# Nanobody Recognition of the Molybdopterin Synthase Sulfur Carrier Subunit

## The target site and the starting binder

The most distinctive residue of this site is R10, a helical arginine whose positive charge lies close to a largely nonpolar surface. The target is the bacterial molybdopterin synthase sulfur carrier subunit, a small protein whose C-terminal glycine tail carries the sulfur used in molybdenum cofactor synthesis. Around R10 lie the nonpolar side chains of F6, F63, A86 and I88, a second positive charge at K16, a negative one at E84, and the tail itself, from P90 to G94.

The binder is a nanobody of 114 residues. Both chains are numbered sequentially from their first residue, so binder positions do not follow an antibody numbering scheme.

Target sequence: MQIQLFATYRDIVNAKTVDVPVTESMTTIKELLQSLINLFPAFQKELFLDETQLSLKPHVHIFVNGRNIIHLQGLNTPFTFKDEIALIPPVGGG

Starting binder sequence: QVQLVESGGGLVQAGGSLRLSCAASGSTFDFDFMGWYRQAPGKQRELVAAIFGGKWTLYADSVKGRFTLSRDNAKNTVYLQMNSLKPEDTAVYYCNVEDDRNYWGQGTQVTVSS

Structure prediction before any mutation:
């Protein structure tokens, strides 16, 4: 599953995109982000407020097909392999 | 190297309008991300509006319906039309673009008086 990255998130991966392993049982954005963190542990502190992973940090922007997940089902937002997913940090690079 | 030239900020009464411009030089107008952030005194810089992923346009909830992002590819310029301005829109507005590198403008002050 490919995720588009921007600003400081590109620095973590050293690329504009990352291919994240997904299984048939992975259906939500939360599970996708957990798989991303398994590849790149630095995303834990960049994305989540704390180790419980119940809440995103303020102004972390996650988009599914151009719609922010705060207007969908939040971390429980479902995704498919056809979806375009983007992560934009609260403060741009710089 | 990309250079960003911001313009259009200023002082306006509540309910008024401003149009911010950000002209990019030194590159093609084919950025992965093009948009505006703002920073009010004592607050973190926040995303206001952007075009990203080659086709998606986003707006912060606080500005949706009042601000319109547009671009003119021939002039390598992105615009932020700000209508129905409120005092809480007072901030320094920063243009941001990204391709292989991340570029920031110097910022333009927008002040909305009550």
């Amino acid at each position: 599953m490919q995720i588009q990255l921007f600003a400081t998130y590109r620095d973590i991966v050293n690329a504009k995109t990352v291919d994240v392993p997904v299984t048939e049982s992975m259906t939500t954005i939360k599970e996708l982000l957990q798989s991303l963190i398994n590849l790149f542990p630095a995303f834990q502190k960049e994305l989540f407020l704390d180790e419980t992973q119940l809440s995103l940090k303020p102004h972390v922007h996650i988009f599914v097909n151009g719609r922010n997940i705060i207007h969908l089902q939040g971390l429980n937002t479902p995704f498919t392999f056809k979806d375009e997913i983007a992560l934009i940090p609260p403060v741009g690079g710089g | 190297q990309v250079q960003l030239v911001e313009s259009g900020g200023g002082l306006v009464q509540a309910g008024g309008s401003l149009r911010l411009s950000c002209a990019a030089s030194g590159s093609t107008f084919d950025f992965d991300f093009m948009g505006w952030y703002r920073q009010a005194p004592g607050k973190q810089r926040e995303l206001v509006a952007a075009i990203f992923g080659g086709k998606w346009t986003l707006y912060a909830d606080s500005v949706k319906g009042r601000f319109t992002l547009s671009r003119d590819n021939a002039k390598n310029t992105v615009y932020l039309q700000m209508n129905s301005l409120k005092p809480e829109d007072t901030a320094v507005y920063y243009c941001n673009v990204e391709d292989d590198r991340n570029y920031w403008g110097q910022g333009t002050q927008v002040t909305v008086s009550s």

The structures and the binding outcomes described here are alike computed, estimated from predicted interfaces, and none has been measured.

In the starting model, binder residues D32 (CDR1) and E98 (CDR3) both form salt bridges with target R10, and D32 also reaches K16. E98 hydrogen-bonds to the backbone of A7, while the backbone of D99 bonds to R10. D100 pairs with K16. The nonpolar surface is covered by F33 (CDR1), which lies against F6 and I88, and by F52 (CDR2), which touches F6, F63, A86 and I88. Elsewhere in CDR2, K55 forms a salt bridge with E84, W56 covers N65 and G66 and hydrogen-bonds to E84, and L58 meets F63. N102 and W104 contact the glycine tail. This binder is the first reference; each variant below is compared with the reference of the moment, which changes only where stated.

## G53N/E98T

With G53N/E98T, the predicted affinity of the binder for the target falls far below that of the reference, which is retained. In CDR2, G53 makes only marginal contact with Q4 and F6; N53 gains a hydrogen bond to Q4. In CDR3, E98 gives up its salt bridge with R10 and its bond to the A7 backbone, and T98 merely grazes R10. L58 picks up contacts with H61 and I88, and L47 a backbone bond with P90. Threonine is uncharged and cannot replace the ionic pairing with R10, which plausibly contributes to the loss, although the two mutations are not separated.

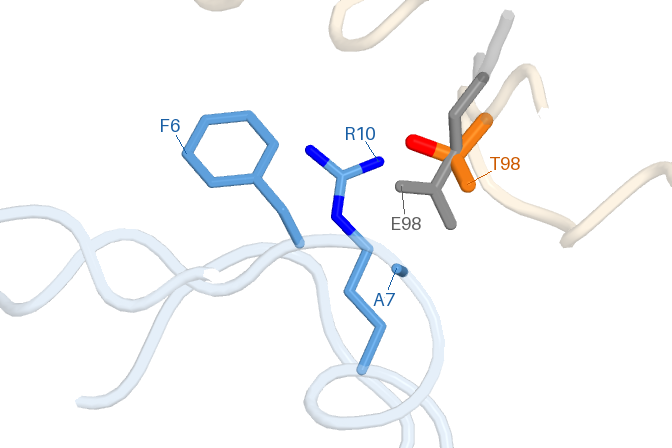
Close-up of E98T, with the old side chain in gray, the new one in orange and target residues F6, A7 and R10 in blue. Only one of the repeated predictions is pictured each time, with dashes for its possible hydrogen bonds; a bond that most other predictions lack is treated as absent in the text.

## D32Y/K55R

Here D32Y/K55R is examined, and predicted binding to the target is greatly diminished by it; the reference stands. D32 pairs with R10 and K16, and K55 with E84, so the two mutations touch opposite ends of the charged network. The variant yields no complex modelled with confidence, and its new contacts cannot be read. Arginine keeps the positive charge of K55, whereas tyrosine removes the negative charge of D32. The change at position 32 is therefore the more obvious suspect, but the pair leaves this unproven.

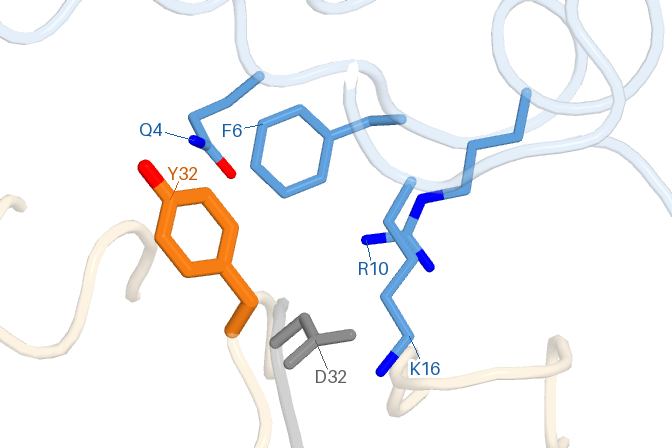
Close-up of D32Y, with target residues Q4, F6, R10 and K16.

## N102D

The N102D variant is probably a much worse binder, as the predictions have it, and the reference is unchanged. N102 sits in CDR3 and lies against G93 in the glycine tail. Aspartate is close to asparagine in size but carries a negative charge. No reliable placement is predicted for D102, so the contacts do not explain the result. One possible reason is that the mutation adds a further negative charge to a loop that already holds E98, D99 and D100.

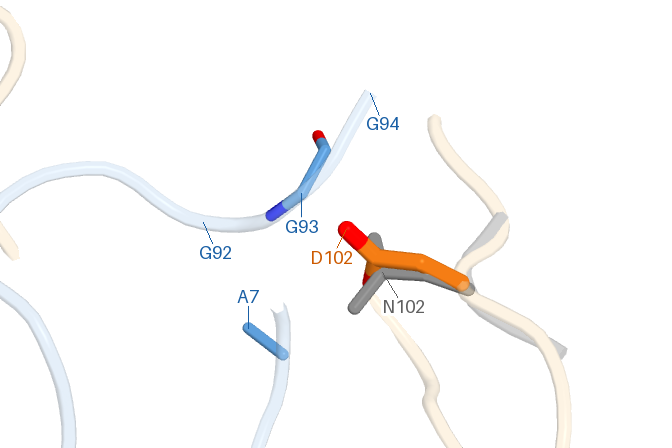
Close-up of N102D, the variant laid onto the reference pose, with target residues A7, G92, G93 and G94.

## D99W

It is binding to the target that is assessed for the D99W variant, which is predicted to bind far less strongly than the reference and is not carried forward. D99 is a CDR3 residue whose backbone, not its carboxylate, hydrogen-bonds to R10. The mutation therefore leaves the bonding group itself in place but replaces a small acidic side chain with a large aromatic one. The model of the complex is too uncertain to show where W99 goes. The bulk of the indole is a likely difficulty at this point in the loop.

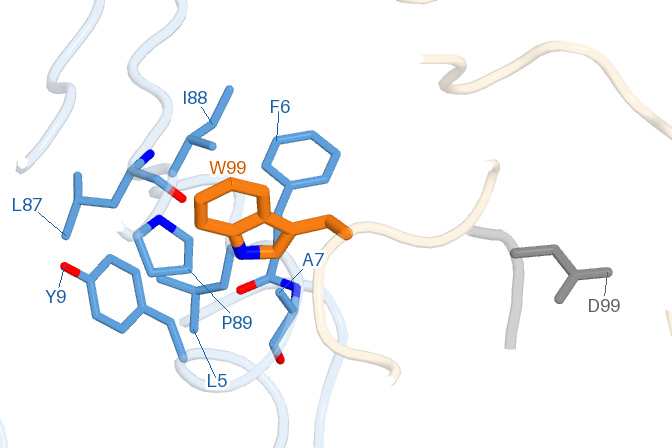
Close-up of D99W, the variant laid onto the reference pose, with target residues including F6, A7, I88 and P89.

## F33H

The effect of F33H on target engagement is a large predicted reduction relative to the reference, which stays in place. F33, in CDR1, rests against F6 and I88, an aromatic and an aliphatic side chain. Histidine keeps a ring, but a smaller and more polar one. No trustworthy pose emerges for H33, so its contacts remain unknown. The added polarity probably suits this nonpolar pair poorly.

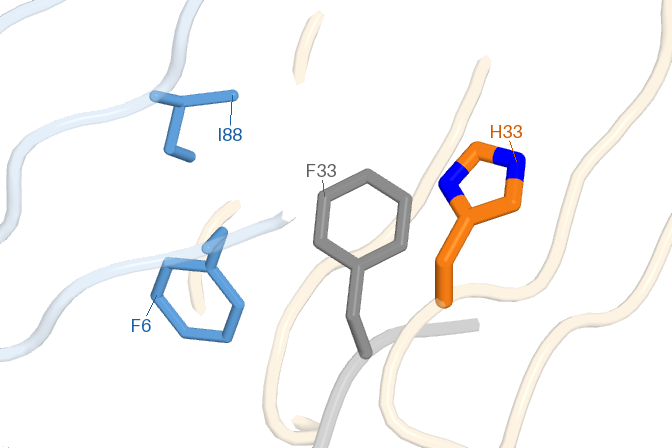
Close-up of F33H, with target residues F6 and I88.

## D32V/F52L

With D32V/F52L, the modelled affinity falls by a large margin, and the reference is kept. D32 supplies the salt bridges with R10 and K16; F52 in CDR2 covers F6, F63, A86 and I88. Neither V32 nor L52 can be placed with confidence. Valine cannot form a salt bridge, which offers one plausible reason, while leucine remains nonpolar but lacks the aromatic ring. The variant does not show how much each mutation contributes.

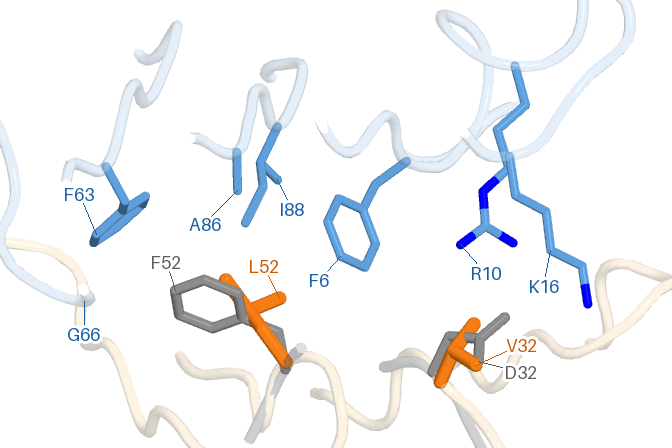
Close-up of F52L and D32V, with target residues including F6, R10, K16, F63 and I88.

## F52M

Here F52M is examined alone, and predicted binding to the target is essentially unaffected by it. The reference keeps F52. M52 touches the same four residues as the phenylalanine: F6, F63, A86 and I88. Methionine is nonpolar and flexible, which probably allows it to cover this surface without a ring. Contacts shift at the edge of the interface: W104 leaves G92 and the G93 backbone, while Q44 gains H59 and a hydrogen bond to the V91 backbone, and R45 comes to rest on V91.

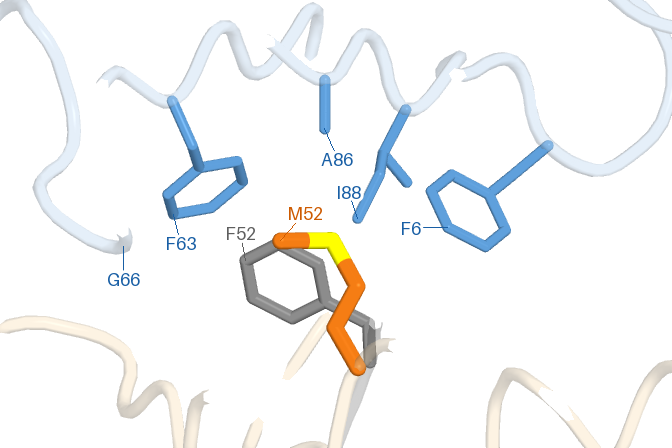
Close-up of F52M, with target residues F6, F63, G66, A86 and I88.

## G53L

The G53L variant is probably a better binder according to the prediction, and it becomes the new reference. G53 has no side chain and makes only slight contact with Q4 and F6. L53 lies against Q4, F6 and E84. The likely reason is simple: a nonpolar side chain now covers a surface, F6 in particular, that glycine leaves largely exposed.

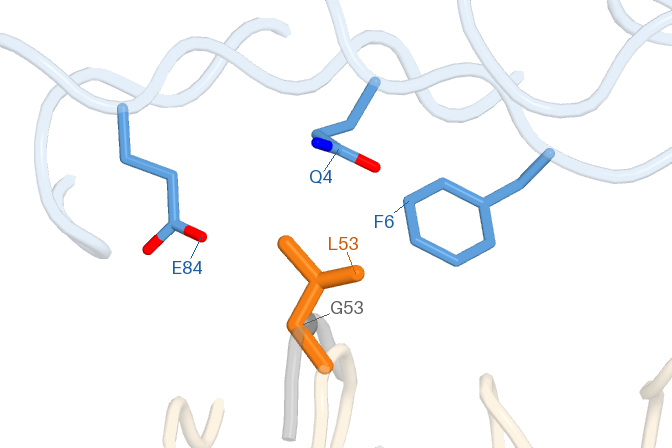
Close-up of G53L, with target residues Q4, F6 and E84.

## F33M/W56Y

It is binding to the target that is assessed for the F33M/W56Y variant, and it is predicted to bind far less strongly than the reference, which now carries L53 and is retained. F33 contacts F6 and I88; W56 lies over N65, G66 and E84 and hydrogen-bonds to E84. The predicted complex is not dependable enough to give contacts for M33 or Y56. Both mutations are fairly conservative in polarity, and the available contacts neither explain the size of the loss nor assign it to one position.

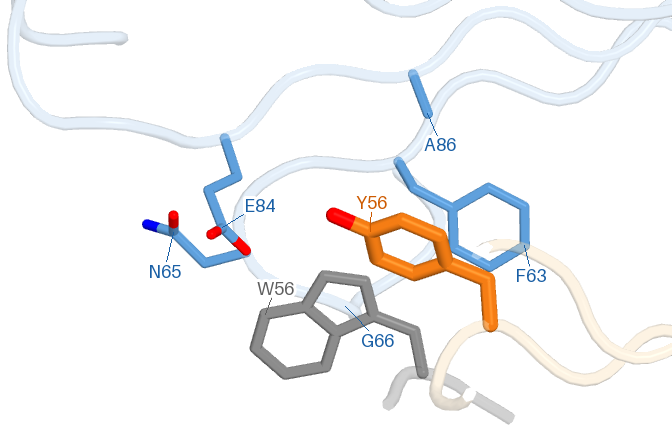
Close-up of W56Y, with target residues F63, N65, G66, E84 and A86.

## W56T

The effect of W56T on target engagement is a predicted reduction, again a large one, and the reference does not change. W56 covers N65, G66 and E84 and hydrogen-bonds to E84. T56 retains only the contact with G66. The disturbance spreads: K55 loses its salt bridge with E84, D61 its hydrogen bond to H71, and F52 its contact with A86, with only an added L58 contact to H61 in return. Threonine is probably too small to cover what the aromatic side chain covers.

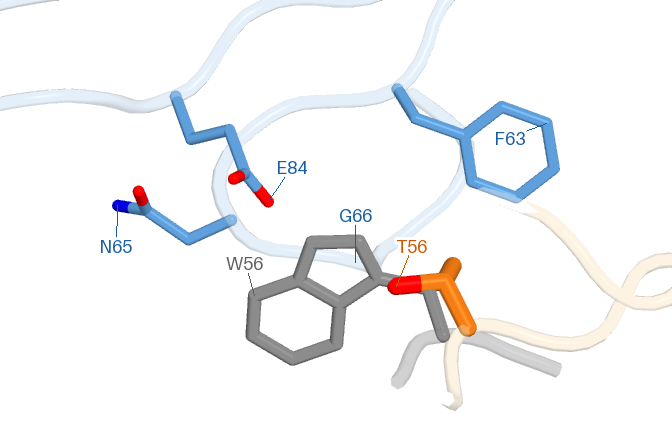
Close-up of W56T, with target residues F63, N65, G66 and E84.

## L53H

With L53H, the predicted affinity for the target falls sharply, and L53 remains in the reference. L53 touches Q4, F6 and E84, whereas H53 keeps only Q4. The neighbouring W56 also loses its hydrogen bond to E84. Histidine is more polar than leucine, which probably makes it a poorer partner for the nonpolar part of this surface.

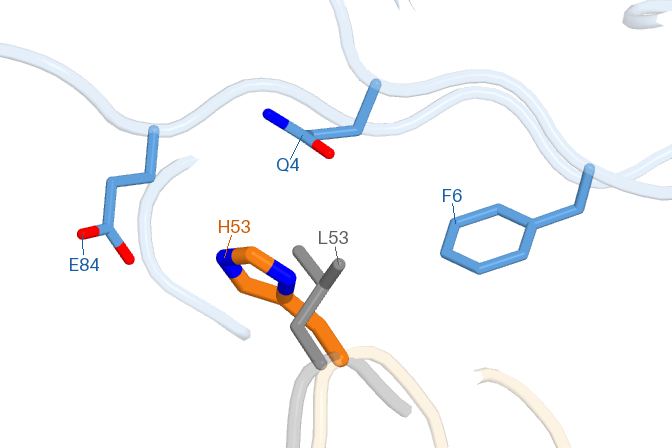
Close-up of L53H, with target residues Q4, F6 and E84.

## L53V

Here L53V is examined, and predicted binding to the target is about the same as for the reference, which is not replaced. V53 keeps the contacts with Q4 and F6 but no longer reaches E84. At the tail, N102 leaves G93 and W104 moves from G92 to V91. Valine is smaller than leucine but equally nonpolar, which may be why the exchange costs so little.

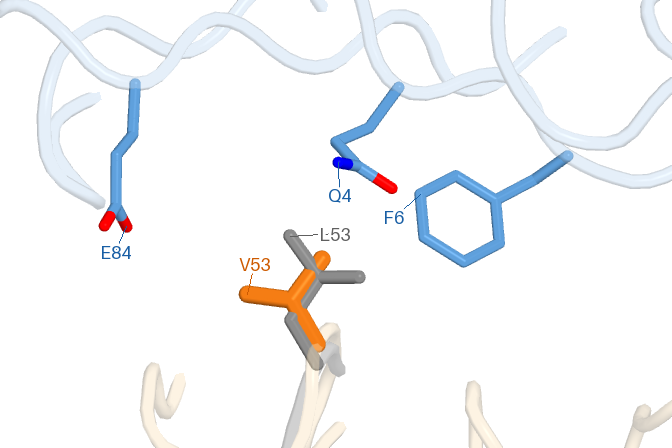
Close-up of L53V, with target residues Q4, F6 and E84.

## L58V/D99S

The L58V/D99S variant is probably a better binder, on the computed evidence, and becomes the reference. V58 in CDR2 still lies against F63, as L58 does. S99 in CDR3 still hydrogen-bonds to R10 through its backbone, as D99 does. The listed contacts are thus preserved rather than extended, and they do not explain the gain. Both new side chains are smaller than those they replace, but the benefit cannot be assigned to either.

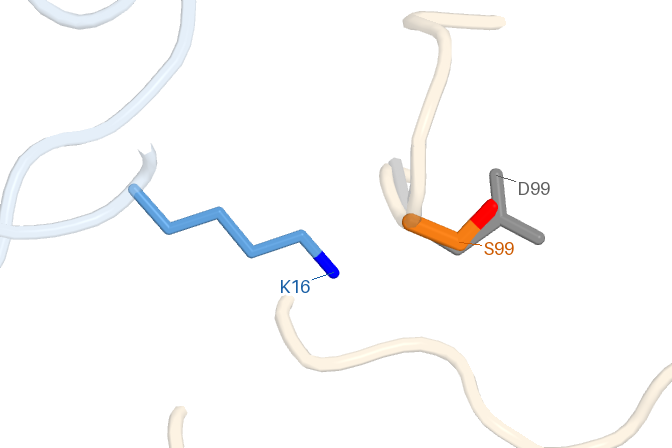
Close-up of D99S, with target residue K16.

## L53M/W56Y

It is binding to the target that is assessed for the L53M/W56Y variant, which is predicted to bind more strongly than the reference and takes its place. M53 keeps Q4 and E84 but gives up F6. Y56 reproduces the contacts of W56 with N65, G66 and E84, including the hydrogen bond to E84. Tyrosine is also aromatic and able to hydrogen-bond, so its fit here is unsurprising. Why the pair improves on the reference is not evident from the contacts, and the two contributions remain unseparated.

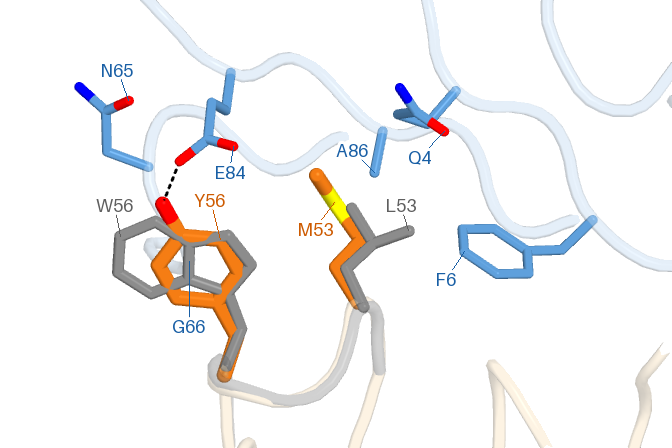
Close-up of W56Y and L53M, with target residues Q4, F6, N65, G66, E84 and A86.

## D32S/M53Y

The effect of D32S/M53Y on target engagement is a large predicted reduction relative to the reference, which is retained. The binder adopts a different pose. D32 holds R10 and K16 through salt bridges, whereas S32 only brushes V91. M53 contacts Q4 and E84, whereas Y53 lies against F6 and I88. Serine carries no charge with which to pair with R10 or K16, a probable part of the loss, but the second mutation prevents a firm assignment.

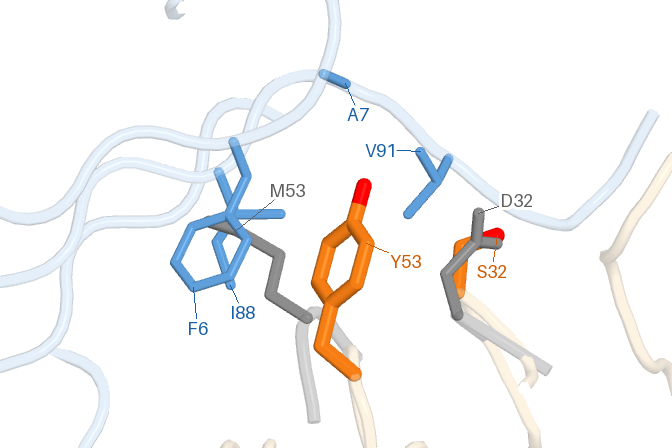
Close-up of M53Y and D32S, the old binder laid onto the new pose, with target residues F6, A7, I88 and V91.

## Y56R

With Y56R, the affinity is predicted to fall far below that of the reference, and Y56 stays. Y56 covers N65, G66 and E84 and hydrogen-bonds to E84. Arginine might seem attractive beside the negative charge of E84, yet no confident complex is predicted, so any such pairing cannot be verified. The loss of the aromatic ring is a plausible reason.

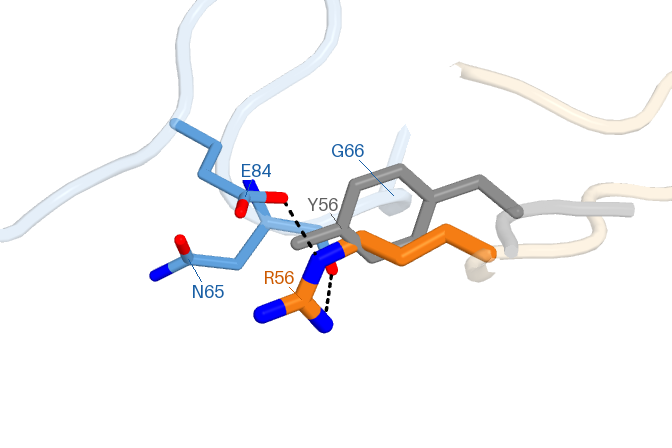
Close-up of Y56R, with target residues N65, G66 and E84.

## S99Y

Here S99Y is examined, and predicted binding to the target is plainly diminished by it, though less severely than in the variants with large losses. The reference keeps S99. The backbone of S99 hydrogen-bonds to R10; with Y99 that bond is gone, and only slight contact with R10 and K16 remains. The larger side chain probably disturbs the loop that positions this backbone.

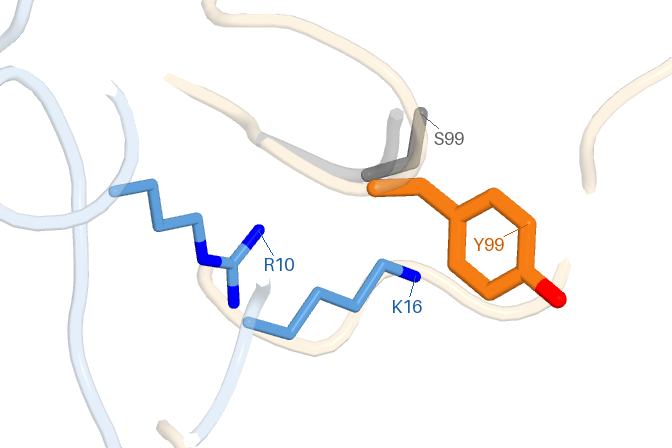
Close-up of S99Y, with target residues R10 and K16.

## F33W/S99F

The F33W/S99F variant is probably a much worse binder, by the same computed estimate, and the reference holds. W33 keeps the contacts of F33 with F6 and I88. F99 loses the backbone bond to R10 and instead lies against F6, A7, I88 and V91. Q44 gains a hydrogen bond to H59, but R45 loses V91, L47 loses H61 and F52 loses A86. The added nonpolar contact evidently does not compensate in the prediction. The bulk of F99 may be responsible, though W33 cannot be excluded.

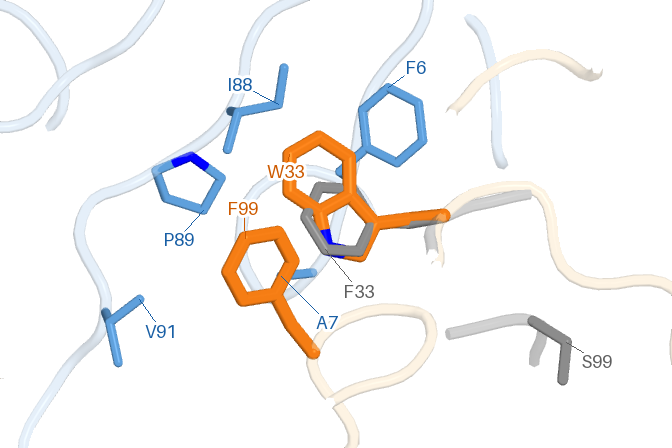
Close-up of S99F and F33W, the old binder laid onto the new pose, with target residues F6, A7, I88, P89 and V91.

## N102I

It is binding to the target that is assessed for the N102I variant, and it is predicted to bind far less strongly than the reference, which is unchanged. N102 makes only slight contact with A7, while I102 lies firmly against it. E98 also moves onto A7 and loses its salt bridge with R10, and R45 loses V91. A nonpolar contact with a small alanine is probably a poor exchange for an ionic one with R10.

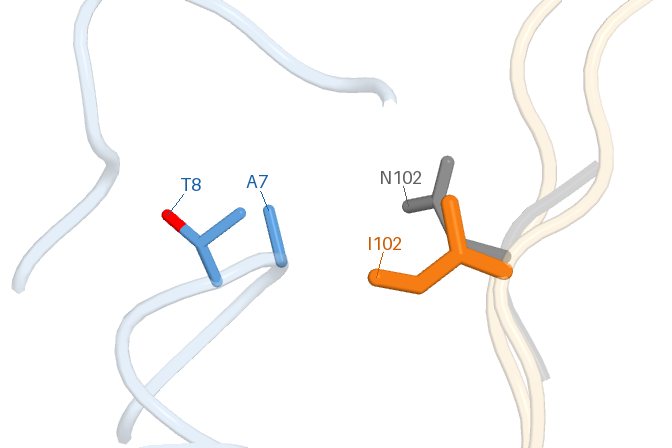
Close-up of N102I, with target residues A7 and T8.

## The best design

The best design overall is the L53M/W56Y variant. Relative to the starting binder it carries G53M, W56Y, L58V and D99S, and its predicted binding is far stronger.

Final binder sequence: QVQLVESGGGLVQAGGSLRLSCAASGSTFDFDFMGWYRQAPGKQRELVAAIFMGKYTVYADSVKGRFTLSRDNAKNTVYLQMNSLKPEDTAVYYCNVESDRNYWGQGTQVTVSS

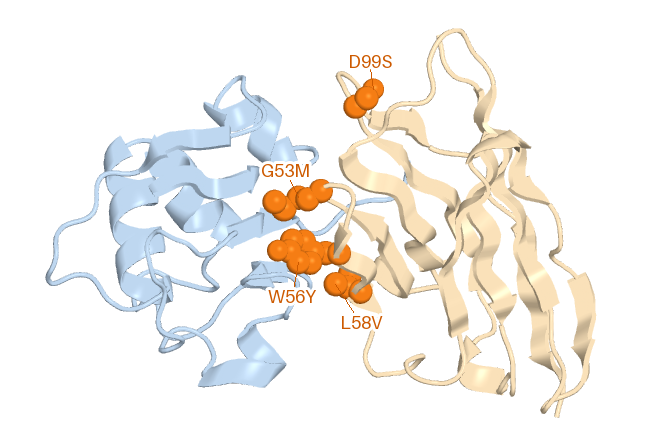
The whole final complex, with the target in pale blue, the binder in pale orange and the side chains that differ from the start as orange spheres.

## What this target wants from a binder

The predictions favor a binder that answers the charges of the site and covers its nonpolar surface at the same time. For R10 and K16, they favor keeping acidic side chains at binder positions 32 and 98. Every variant that removes one of these acids is predicted to be far worse, but each carries a second mutation, so the evidence is consistent rather than conclusive. The loss of the E98 salt bridge in N102I points the same way. At position 55, lysine pairs with E84; arginine appears only alongside D32Y and remains an open question.

Against F6 and I88, position 33 favors phenylalanine. Histidine alone is predicted to be much worse, while methionine and tryptophan fail only in pairs. Position 52 needs a nonpolar side chain that reaches F6, F63, A86 and I88: phenylalanine and methionine serve about equally, and leucine is unresolved.

Position 53 favors a nonpolar, nonaromatic side chain. Leucine improves on glycine, valine roughly matches leucine, and methionine belongs to the best design, although its own contribution is not isolated. Histidine is best avoided; asparagine and tyrosine do poorly only in company. Position 56 favors an aromatic residue that can also hydrogen-bond to E84, as tryptophan and tyrosine do, and not threonine or arginine. At position 58, valine maintains the contact with F63, but its separate benefit is unknown.

In CDR3, position 99 favors a small side chain that leaves the backbone free to bond to R10. Tryptophan and tyrosine are each predicted to weaken binding, and phenylalanine does no better in its pair. Position 102 favors asparagine even though its contacts are slight, since both a negative charge and a bulky nonpolar side chain are predicted to be costly there. More contact is therefore not always better: the predictions favor new nonpolar contacts where they leave the pairing with R10 intact.